# Fitting a nanobody to a polar site on 4-oxalocrotonate tautomerase

A surface rich in amides and charged groups is already well served by water. A binder must compensate for the hydrogen bonds it displaces while covering what nonpolar surface it can find. This is the problem a nanobody faces at a site of loops and helices on 4-oxalocrotonate tautomerase from Marinomonas mediterranea.

Target sequence: MPLVRIYVDQTRSDAETASLSNTLQECLVSDFNVPRDDQFHIIHKLDRTQRTINTSYAMPKGKQRSNDWILIEITGGKPRLKEMKARFYKVAATKISVALNIDPADIMFVLSHNHIEDWSFSHGDIATLPKEA

Starting nanobody: QVQLQESGGGLVQPGGSLRLSCAASGFTFSFLNPRWYRQAPGEEREFVAFINQDSDFINYADSVKGRFTISRDNGKNTLYLQMNSLKPEDTAVYFCVAIGPTSPNSWGQGTQVTVSS

The two are predicted to dock like this:
């Protein structure tokens, strides 16, 4: 169900953004129980004029954000437990940092959610919960 | 602007060691998230090693893991690459890159490393 928007610097290659998207999907599958085929990721490559970021806000003392900064927005169809979100952020930041050779400090997440009825996947049909088996 | 100069390259026999340095010049600058890359003749540029600002996140290419060590000295604005157990396939021009928070990333000119008998 999640719709994902990923914002990266314009110098990122298509291979790098594909790796990021797939790494993030693995984390969504493992930590949020998202089905593997439920992958709807939009990549935004931004030049420096298309973003204004503070380099120090909510960072450890003396640490700065760099041009490697990545924003990951996730809109889900249901709320998640705080503990599940905390684990997901940590695991995903670490795996993406390894995949792209960046500091995990440059990775920012924003997670929001709505309800199943707020989704229409196709044909203008309202999304419904799976029927009980 | 940050100007970068690599040094420490040279000719070495297989199994030998070299230590590369990358220093900022003309302006005091803290390396935020610097990297080493290398390029062999006729090959595309290849990632070698990464170290973050605090030295608490480090990553290496599989081909160099266990043999190369990246480090930094923030007091000297210098990035290092210790290369041990060198092999002929490590022969390349080695480049450092500084990642800026507000300016474009900066590349050094490169230093030649040649590993042969």
């Amino acid at each position: 169900m999640p719709l994902v928007r990923i914002y990266v610097d314009q110098t990122r290659s298509d291979a790098e953004t594909a790796s990021l998207s797939n790494t993030l999907q693995e984390c969504l599958v493992s930590d949020f129980n998202v089905p593997r085929d439920d992958q709807f990721h939009i990549i935004h490559k931004l030049d420096r004029t298309q973003r204004t970021i503070n380099t120090s806000y909510a960072m450890p003392k003396g640490k700065q954000r760099s041009n490697d900064w990545i924003l990951i927005e996730i809109t889900g169809g249901k709320p998640r437990l705080k503990e599940m979100k905390a684990r997901f952020y940590k695991v995903a930041a670490t795996k993406i940092s390894v995949a792209l050779n960046i500091d995990p400090a440059d990775i920012m997440f924003v997670l929001s959610h709505n309800h199943i009825e707020d989704w229409s996947f196709s044909h203008g049909d309202i999304a419904t919960l799976p029927k009980e088996a | 602007q940050v100007q970068l100069q690599e040094s420490g390259g040279g000719l070495v026999q297989p199994g030998g060691s070299l230590r590369l340095s990358c220093a900022a010049s003309g302006f005091t600058f803290s390396f935020l998230n610097p990297r080493w890359y290398r390029q062999a003749p006729g090959e595309e540029r290849e990632f070698v090693a990464f170290i973050n600002q605090d030295s608490d996140f480090i990553n290496y290419a599989d081909s160099v893991k266990g043999r190369f060590t990246i480090s930094r000295d923030n007091g000297k604005n210098t990035l290092y690459l210790q290369m041990n157990s060198l092999k002929p396939e490590d022969t390349a021009v080695y480049f450092c890159v500084a990642i800026g928070p507000t300016s474009p990333n900066s590349w050094g000119q490169g230093t030649q490393v040649t590993v042969s008998s």

All structures and outcomes here are computed predictions about the interface, not measurements. Numbering is sequential along each chain rather than by an antibody scheme. Each mutant is compared with its parent, the best design so far. Replacements are always in the binder, and the residues they contact are the target's.

## The CDR1 and CDR2 face and its neighbours

Is changing glutamine 53 to leucine, aspartate 54 to alanine and phenylalanine 57 to lysine helpful or harmful? Gln53 hydrogen-bonds to the backbone of target Gly62 and Gln64, Asp54 pairs with Lys63, and Phe57 covers Ser97, Val98 and Pro104.

Very harmful, by prediction. No reliable binding arrangement emerges, perhaps because polar links and an aromatic contact disappear together.

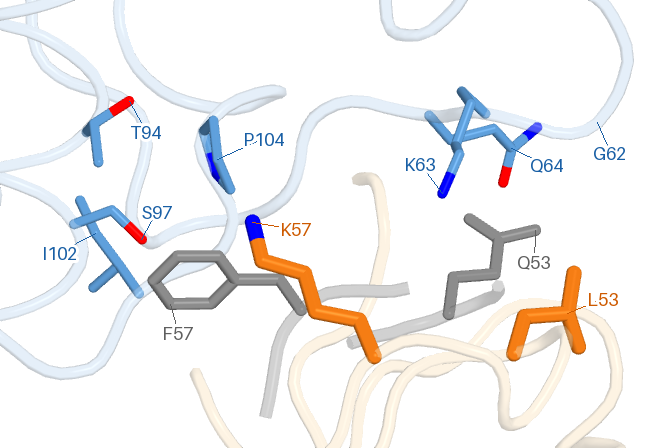
Phenylalanine 57 to lysine and glutamine 53 to leucine, with old side chains gray, new ones orange, and target residues, including Gln64 and Pro104, blue. The close-ups each come from a single predicted structure, whose polar contacts are dashed; the description keeps to bonds found in a majority of the models.

Leucine 32 to asparagine, asparagine 33 to lysine and arginine 35 to tyrosine: gain, loss or wash? Leu32 touches target Gln64 and Ser66, and Asn33 hydrogen-bonds to Ser66 and Asp106. Arg35, though near Arg12, pairs with Asp68 and bonds to the Asn101 backbone.

A large predicted loss. Lys33 forms salt bridges with Asp103 and Asp106, but Asn32 only grazes Gln64, and Tyr35 holds Asp68 by a hydrogen bond instead of a salt bridge. The new charge pairs may not repay those losses.

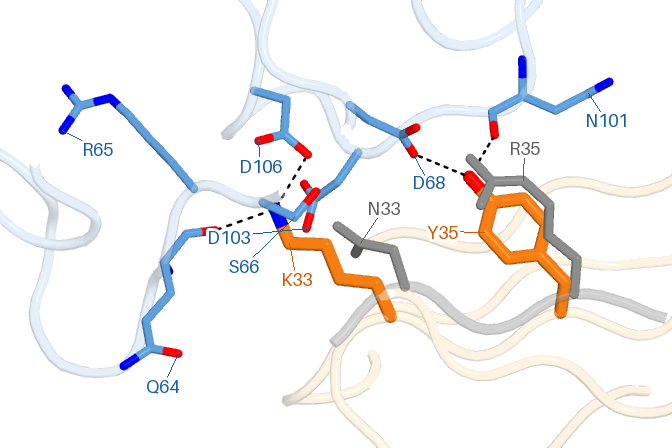
Asparagine 33 to lysine and arginine 35 to tyrosine, with target Asp68, Asp103 and Asp106.

True or false: asparagine 33 to histidine, threonine 102 to arginine and serine 103 to threonine should favor binding? Asn33 bonds to target Ser66 and Asp106, while the backbones of Thr102 and Ser103 bond to Arg48 and Asn67, respectively.

False; predicted binding is far worse. His33 rests against Ser66 and Asp103, but all those hydrogen bonds vanish, probably leaving polar groups poorly satisfied.

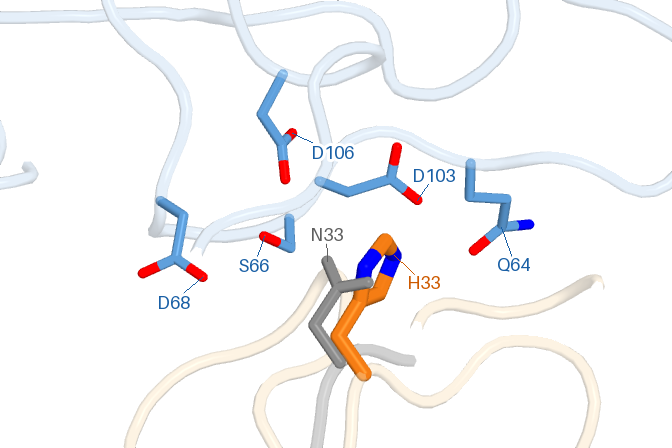
Asparagine 33 to histidine, with target Ser66, Asp103 and Asp106.

Does phenylalanine 50 to arginine with proline 101 to threonine improve predicted binding? Phe50 lies across target Asn101, Ile102 and Asp103, while Pro101 skims Thr55 and the loop from Gln64 to Asn67.

No, it is a large regression. Thr101 stays peripheral, and Arg50 bonds to the Asn101 backbone but leaves Asp103. Binder Leu32, Asn52 and Phe57 also lose packing, suggesting that the ring helps seat this face.

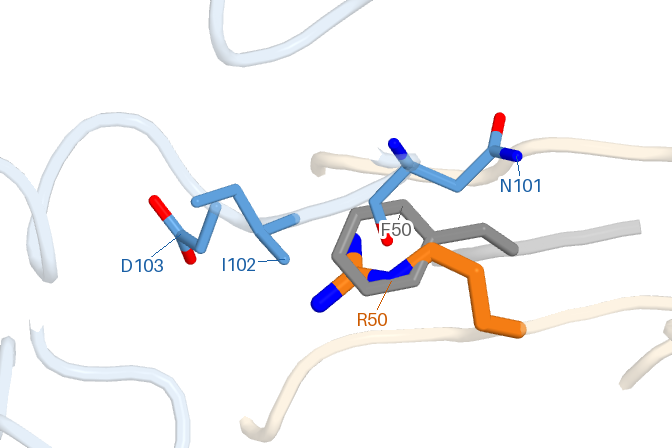
Phenylalanine 50 to arginine, with target Asn101, Ile102 and Asp103.

Do phenylalanine 50 to tyrosine and asparagine 59 to lysine help or harm the complex? Phe50 covers target Asn101 through Asp103, and Asn59 hydrogen-bonds to Asn101 and the Val98 backbone.

They are predicted to harm it greatly. The nanobody finds no convincing placement, possibly because this patch cannot accommodate the longer side chains.

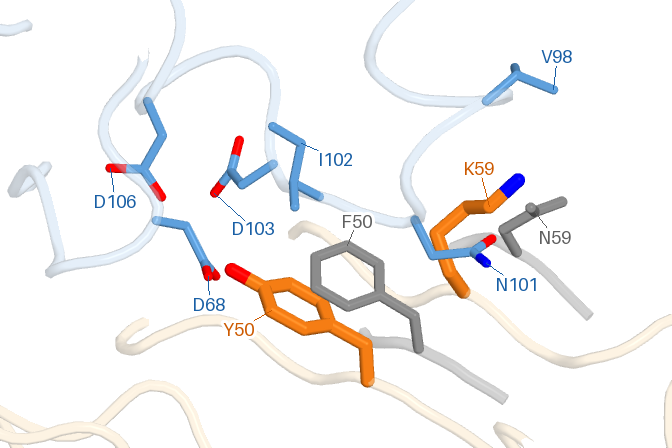
Phenylalanine 50 to tyrosine and asparagine 59 to lysine, with target Val98 and Asn101.

Gain, loss or wash for asparagine 33 to histidine, glutamine 53 to arginine and serine 103 to threonine? Asn33 bonds to target Ser66 and Asp106, Gln53 to Gly62 and Gln64, and Ser103 to Asn67.

A heavy computed loss. Arg53 and Thr103 keep their partners, but His33 loses its bonds, and binder Leu32 and Ile99 lose packing. The imidazole ring may fit poorly where a small amide sits in the parent.

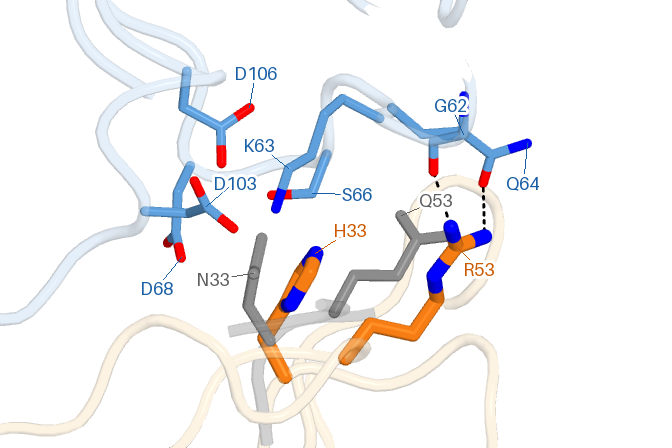
Glutamine 53 to arginine and asparagine 33 to histidine, with target Gly62, Gln64 and Ser66.

True or false: aspartate 54 to tryptophan, phenylalanine 57 to asparagine and serine 103 to glutamate should strengthen the complex? Asp54 pairs with target Lys63, Phe57 covers the Val98 and Pro104 patch, and Ser103 bonds to Asn67.

False; the modelled complex is much poorer, with no dependable geometry. Removing the ring from a partly nonpolar patch is one plausible cause.

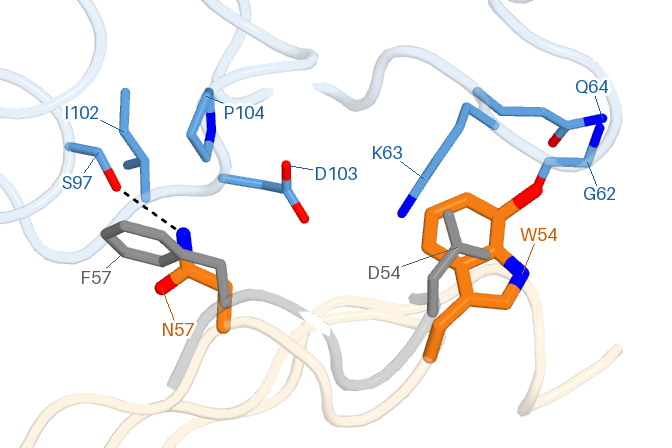
Phenylalanine 57 to asparagine and aspartate 54 to tryptophan, with target Lys63 and Pro104.

Is aspartate 54 to tryptophan with proline 101 to asparagine an improvement? Asp54 makes the salt bridge to target Lys63, whereas Pro101 only brushes Thr55 and the Gln64 loop.

No, predicted binding is about the same. Trp54 lies against Pro60, Lys61 and Lys63, while Asn101 of the binder touches Thr55 and bonds to Gln64. These contacts may offset the missing salt bridge. The parent stays.

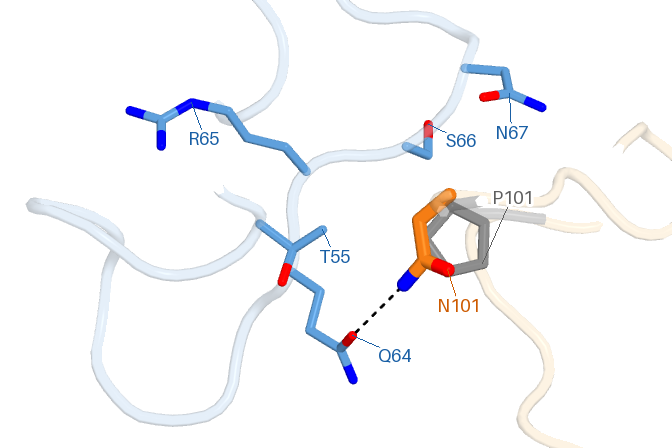
Proline 101 to asparagine, with target Thr55 and Gln64.

Is phenylalanine 50 to tyrosine with asparagine 59 to leucine harmful or helpful? Both original residues meet target Asn101, with Phe50 also covering Ile102 and Asp103, and Asn59 bonding to Val98.

Severely harmful in the prediction, which yields no trustworthy arrangement. Leucine's side chain cannot hydrogen-bond, which may matter, although Tyr50 could equally be responsible.

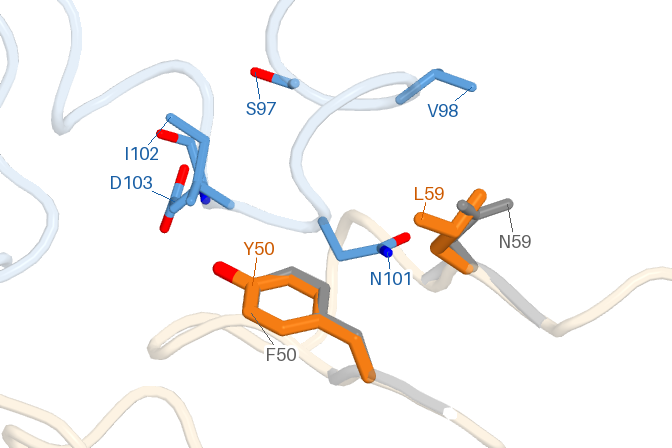
Phenylalanine 50 to tyrosine and asparagine 59 to leucine, laid onto the parent's pose, with target Val98 and Asn101.

Phenylalanine 50 to tyrosine and proline 104 to leucine: gain, loss or wash? Phe50 spans target Asn101 through Asp103, and binder Pro104 grazes Arg48 and Asn67.

A large modelled loss. Tyr50 bonds to the Asp103 backbone and Leu104 skims Asn67. Binder Phe31 reaches Gln64, but Leu32 loses its packing and Asn33 its bond to Ser66. Accommodating the hydroxyl may shift CDR1, though losing proline's rigidity could also contribute.

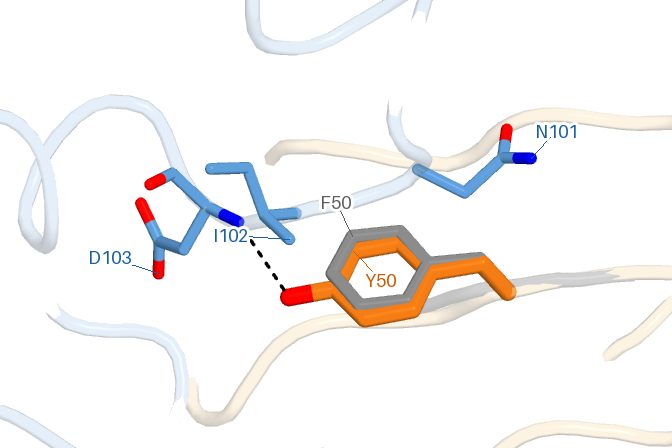
Phenylalanine 50 to tyrosine, with target Asn101, Ile102 and Asp103.

## CDR3 and the contacts around target Ser66 to Asp68

True or false: isoleucine 99 to valine with proline 101 to threonine should favor binding? Ile99 rests on target Asn67, and Pro101 lightly touches Thr55 and the Gln64 loop.

True; predicted binding improves, and this mutant becomes the parent. Val99 contacts Asn67 and Asp68, and Thr101 settles against Thr55, although binder Leu32 leaves Ser66. CDR3 may sit more comfortably, but neither replacement can be credited alone.

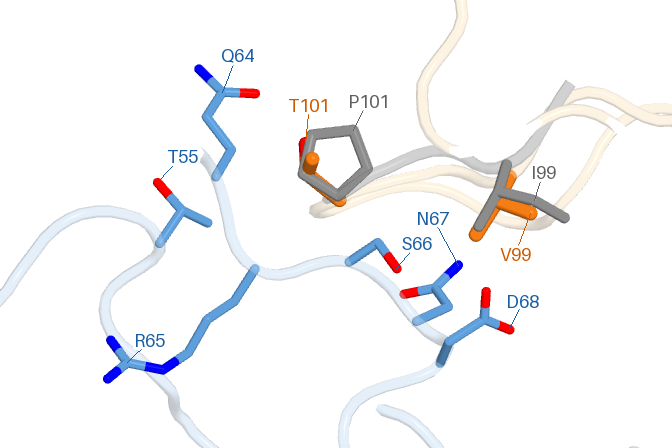
Proline 101 to threonine and isoleucine 99 to valine, with target Thr55, Asn67 and Asp68.

Do asparagine 33 to phenylalanine, aspartate 54 to proline and phenylalanine 57 to tyrosine improve on this parent? Asn33 bonds to target Ser66 and Asp106, Asp54 pairs with Lys63, and Phe57 covers Ser97, Val98 and Pro104.

No, predicted binding falls steeply, and the placement is uncertain. Bulk at 33 and a constrained backbone at 54 are possible causes.

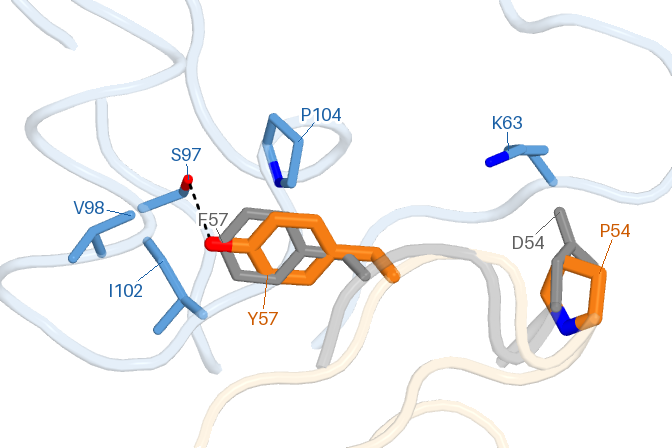
Phenylalanine 57 to tyrosine and aspartate 54 to proline, with target Lys63, Val98 and Pro104.

Do asparagine 33 to lysine and phenylalanine 50 to aspartate help or harm? Asn33 bonds to target Ser66 and Asp106, and Phe50 covers Asn101 through Asp103.

They do great predicted harm, leaving no credible docked structure. Asp50 removes a broad contact surface and may repel target Asp103.

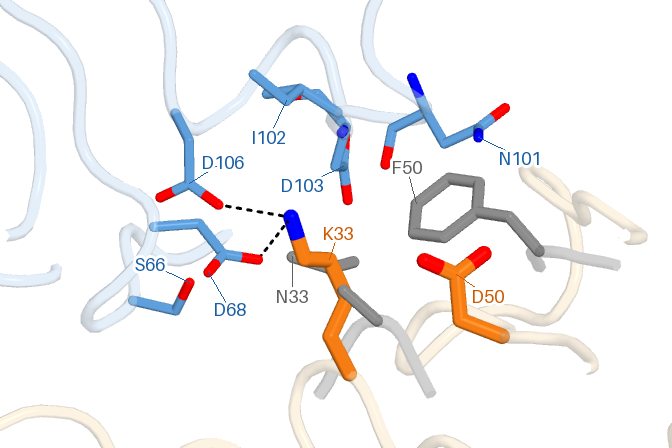
Asparagine 33 to lysine and phenylalanine 50 to aspartate, with target Asp103 and Asp106.

Gain, loss or wash for valine 99 to tyrosine and serine 103 to threonine? Val99 touches target Asn67 and Asp68, and the Ser103 backbone bonds to Asn67.

A predicted loss. Both positions keep their contacts, so the cause is unclear. The added bulk may shift the binder, whose Asp56 now approaches the like charge of target Asp103.

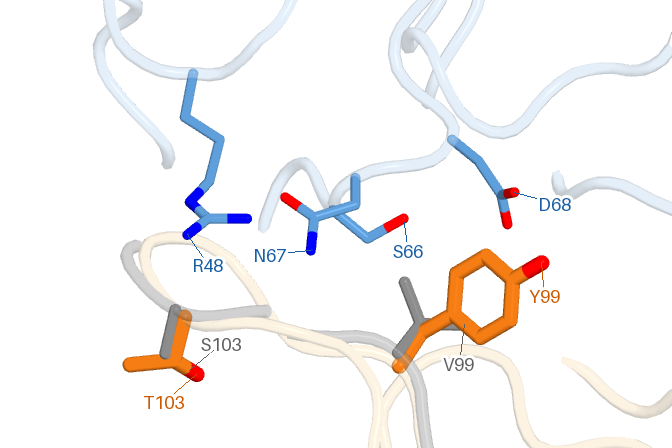
Valine 99 to tyrosine and serine 103 to threonine, with target Asn67 and Asp68.

True or false: proline 34 to methionine, valine 99 to isoleucine and serine 103 to glycine should favor binding? Pro34 has no consistent target contact, Val99 touches Asn67 and Asp68, and Ser103 bonds to Asn67.

True, by prediction, and all three carry forward. Met34 makes no steady contact either, Ile99 touches Asn67, and Gly103 keeps the backbone bond. Binder Phe31 gains Gln64 and Phe57 gains Ile102, while Leu32 and Asp54 lose packing and Asn33 loses its Asp106 bond. This mixed exchange does not explain the gain; altered loop geometry might.

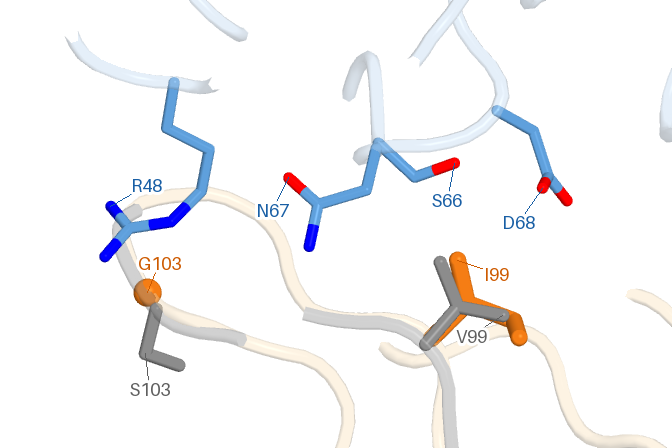
Valine 99 to isoleucine and serine 103 to glycine, with target Asn67 and Asp68.

## The CDR2 and CDR3 flanks

Do phenylalanine 57 to tryptophan, isoleucine 99 to valine and threonine 101 to alanine bring an improvement? Phe57 covers target Ser97, Val98, Ile102 and Pro104, Ile99 touches Asn67, and Thr101 now only skims Thr55 and the Gln64 loop.

No, computed binding is roughly unchanged, and the parent stays. Trp57 keeps Ser97 and Pro104 and bonds to the Ile102 backbone, Val99 adds Ser66, and Ala101 remains peripheral. The indole seems to trade some packing for a hydrogen bond.

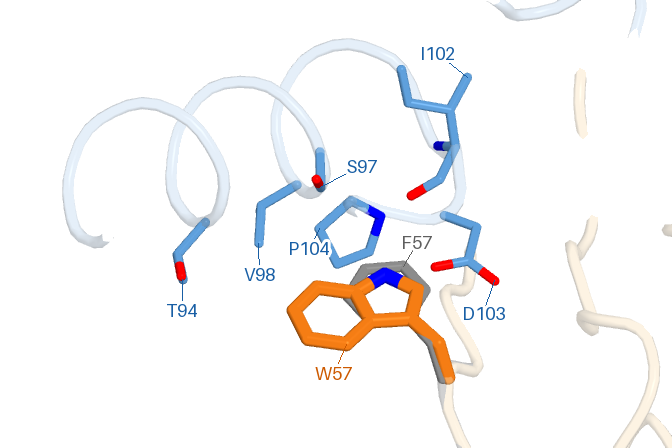
Phenylalanine 57 to tryptophan, with target Ser97, Ile102 and Pro104.

Is glutamine 53 to arginine with glycine 100 to methionine helpful or harmful? Gln53 now leans on target Lys63, and Gly100 bonds backbone to backbone with Asn67.

Harmful, as modelled. Arg53 bonds to the Gly62 backbone and Met100 preserves the Asn67 link. Binder Ile99 shifts from Asn67 to Asp68, Thr101 gains Thr55, and Phe31 loses Gln64. A side chain at 100 may reposition CDR3 unfavorably.

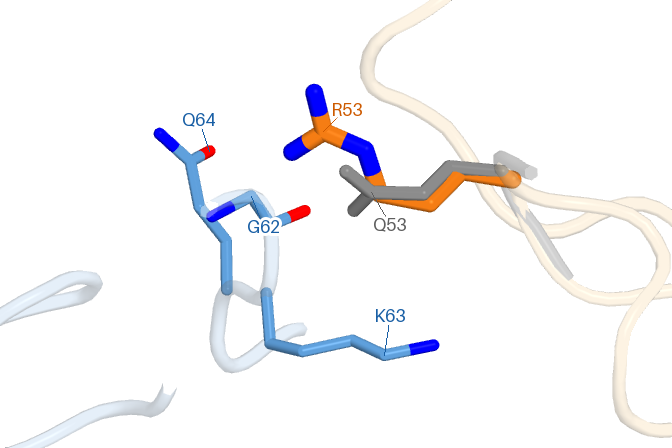
Glutamine 53 to arginine, with target Gly62, Lys63 and Gln64.

## What this target wants

The best design carries proline 34 to methionine, proline 101 to threonine and serine 103 to glycine, with position 99 back at isoleucine. It is predicted to bind far better than the starting nanobody, through a confidently modelled interface.

Final sequence: QVQLQESGGGLVQPGGSLRLSCAASGFTFSFLNMRWYRQAPGEEREFVAFINQDSDFINYADSVKGRFTISRDNGKNTLYLQMNSLKPEDTAVYFCVAIGTTGPNSWGQGTQVTVSS

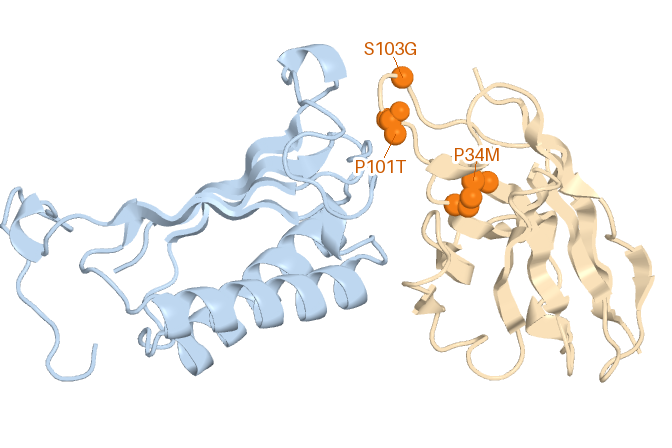
The final complex, with the target pale blue, the binder pale orange and side chains that differ from the start as orange spheres.

The predictions favor aromatic packing surrounded by matched polar groups. Binder Phe47, Phe50 and Phe57 cover target residues between Ser97 and Pro104, and the small amides of Asn52 and Asn59 add hydrogen bonds. Binder Arg35 pairs with target Asp68, while Asp54 and Asp56 pair with Lys63. Tryptophan appears tolerable at 54 or 57 in the combinations tried.

CDR3 holds target Asn67 and Arg48 largely through its backbone. The favored designs have isoleucine or valine at 99, glycine at 100, threonine at 101, and glycine or serine at 103.

The predictions disfavor mutants that replace Phe50, even with tyrosine, or that enlarge Asn33, remove the amide at 59, drop the ring at 57 or add bulk at 99, 100 or 103. Because these replacements all come in combinations, each warning is an inference. New hydrogen bonds and salt bridges are no guarantee of better predicted binding when the surrounding fit is disturbed.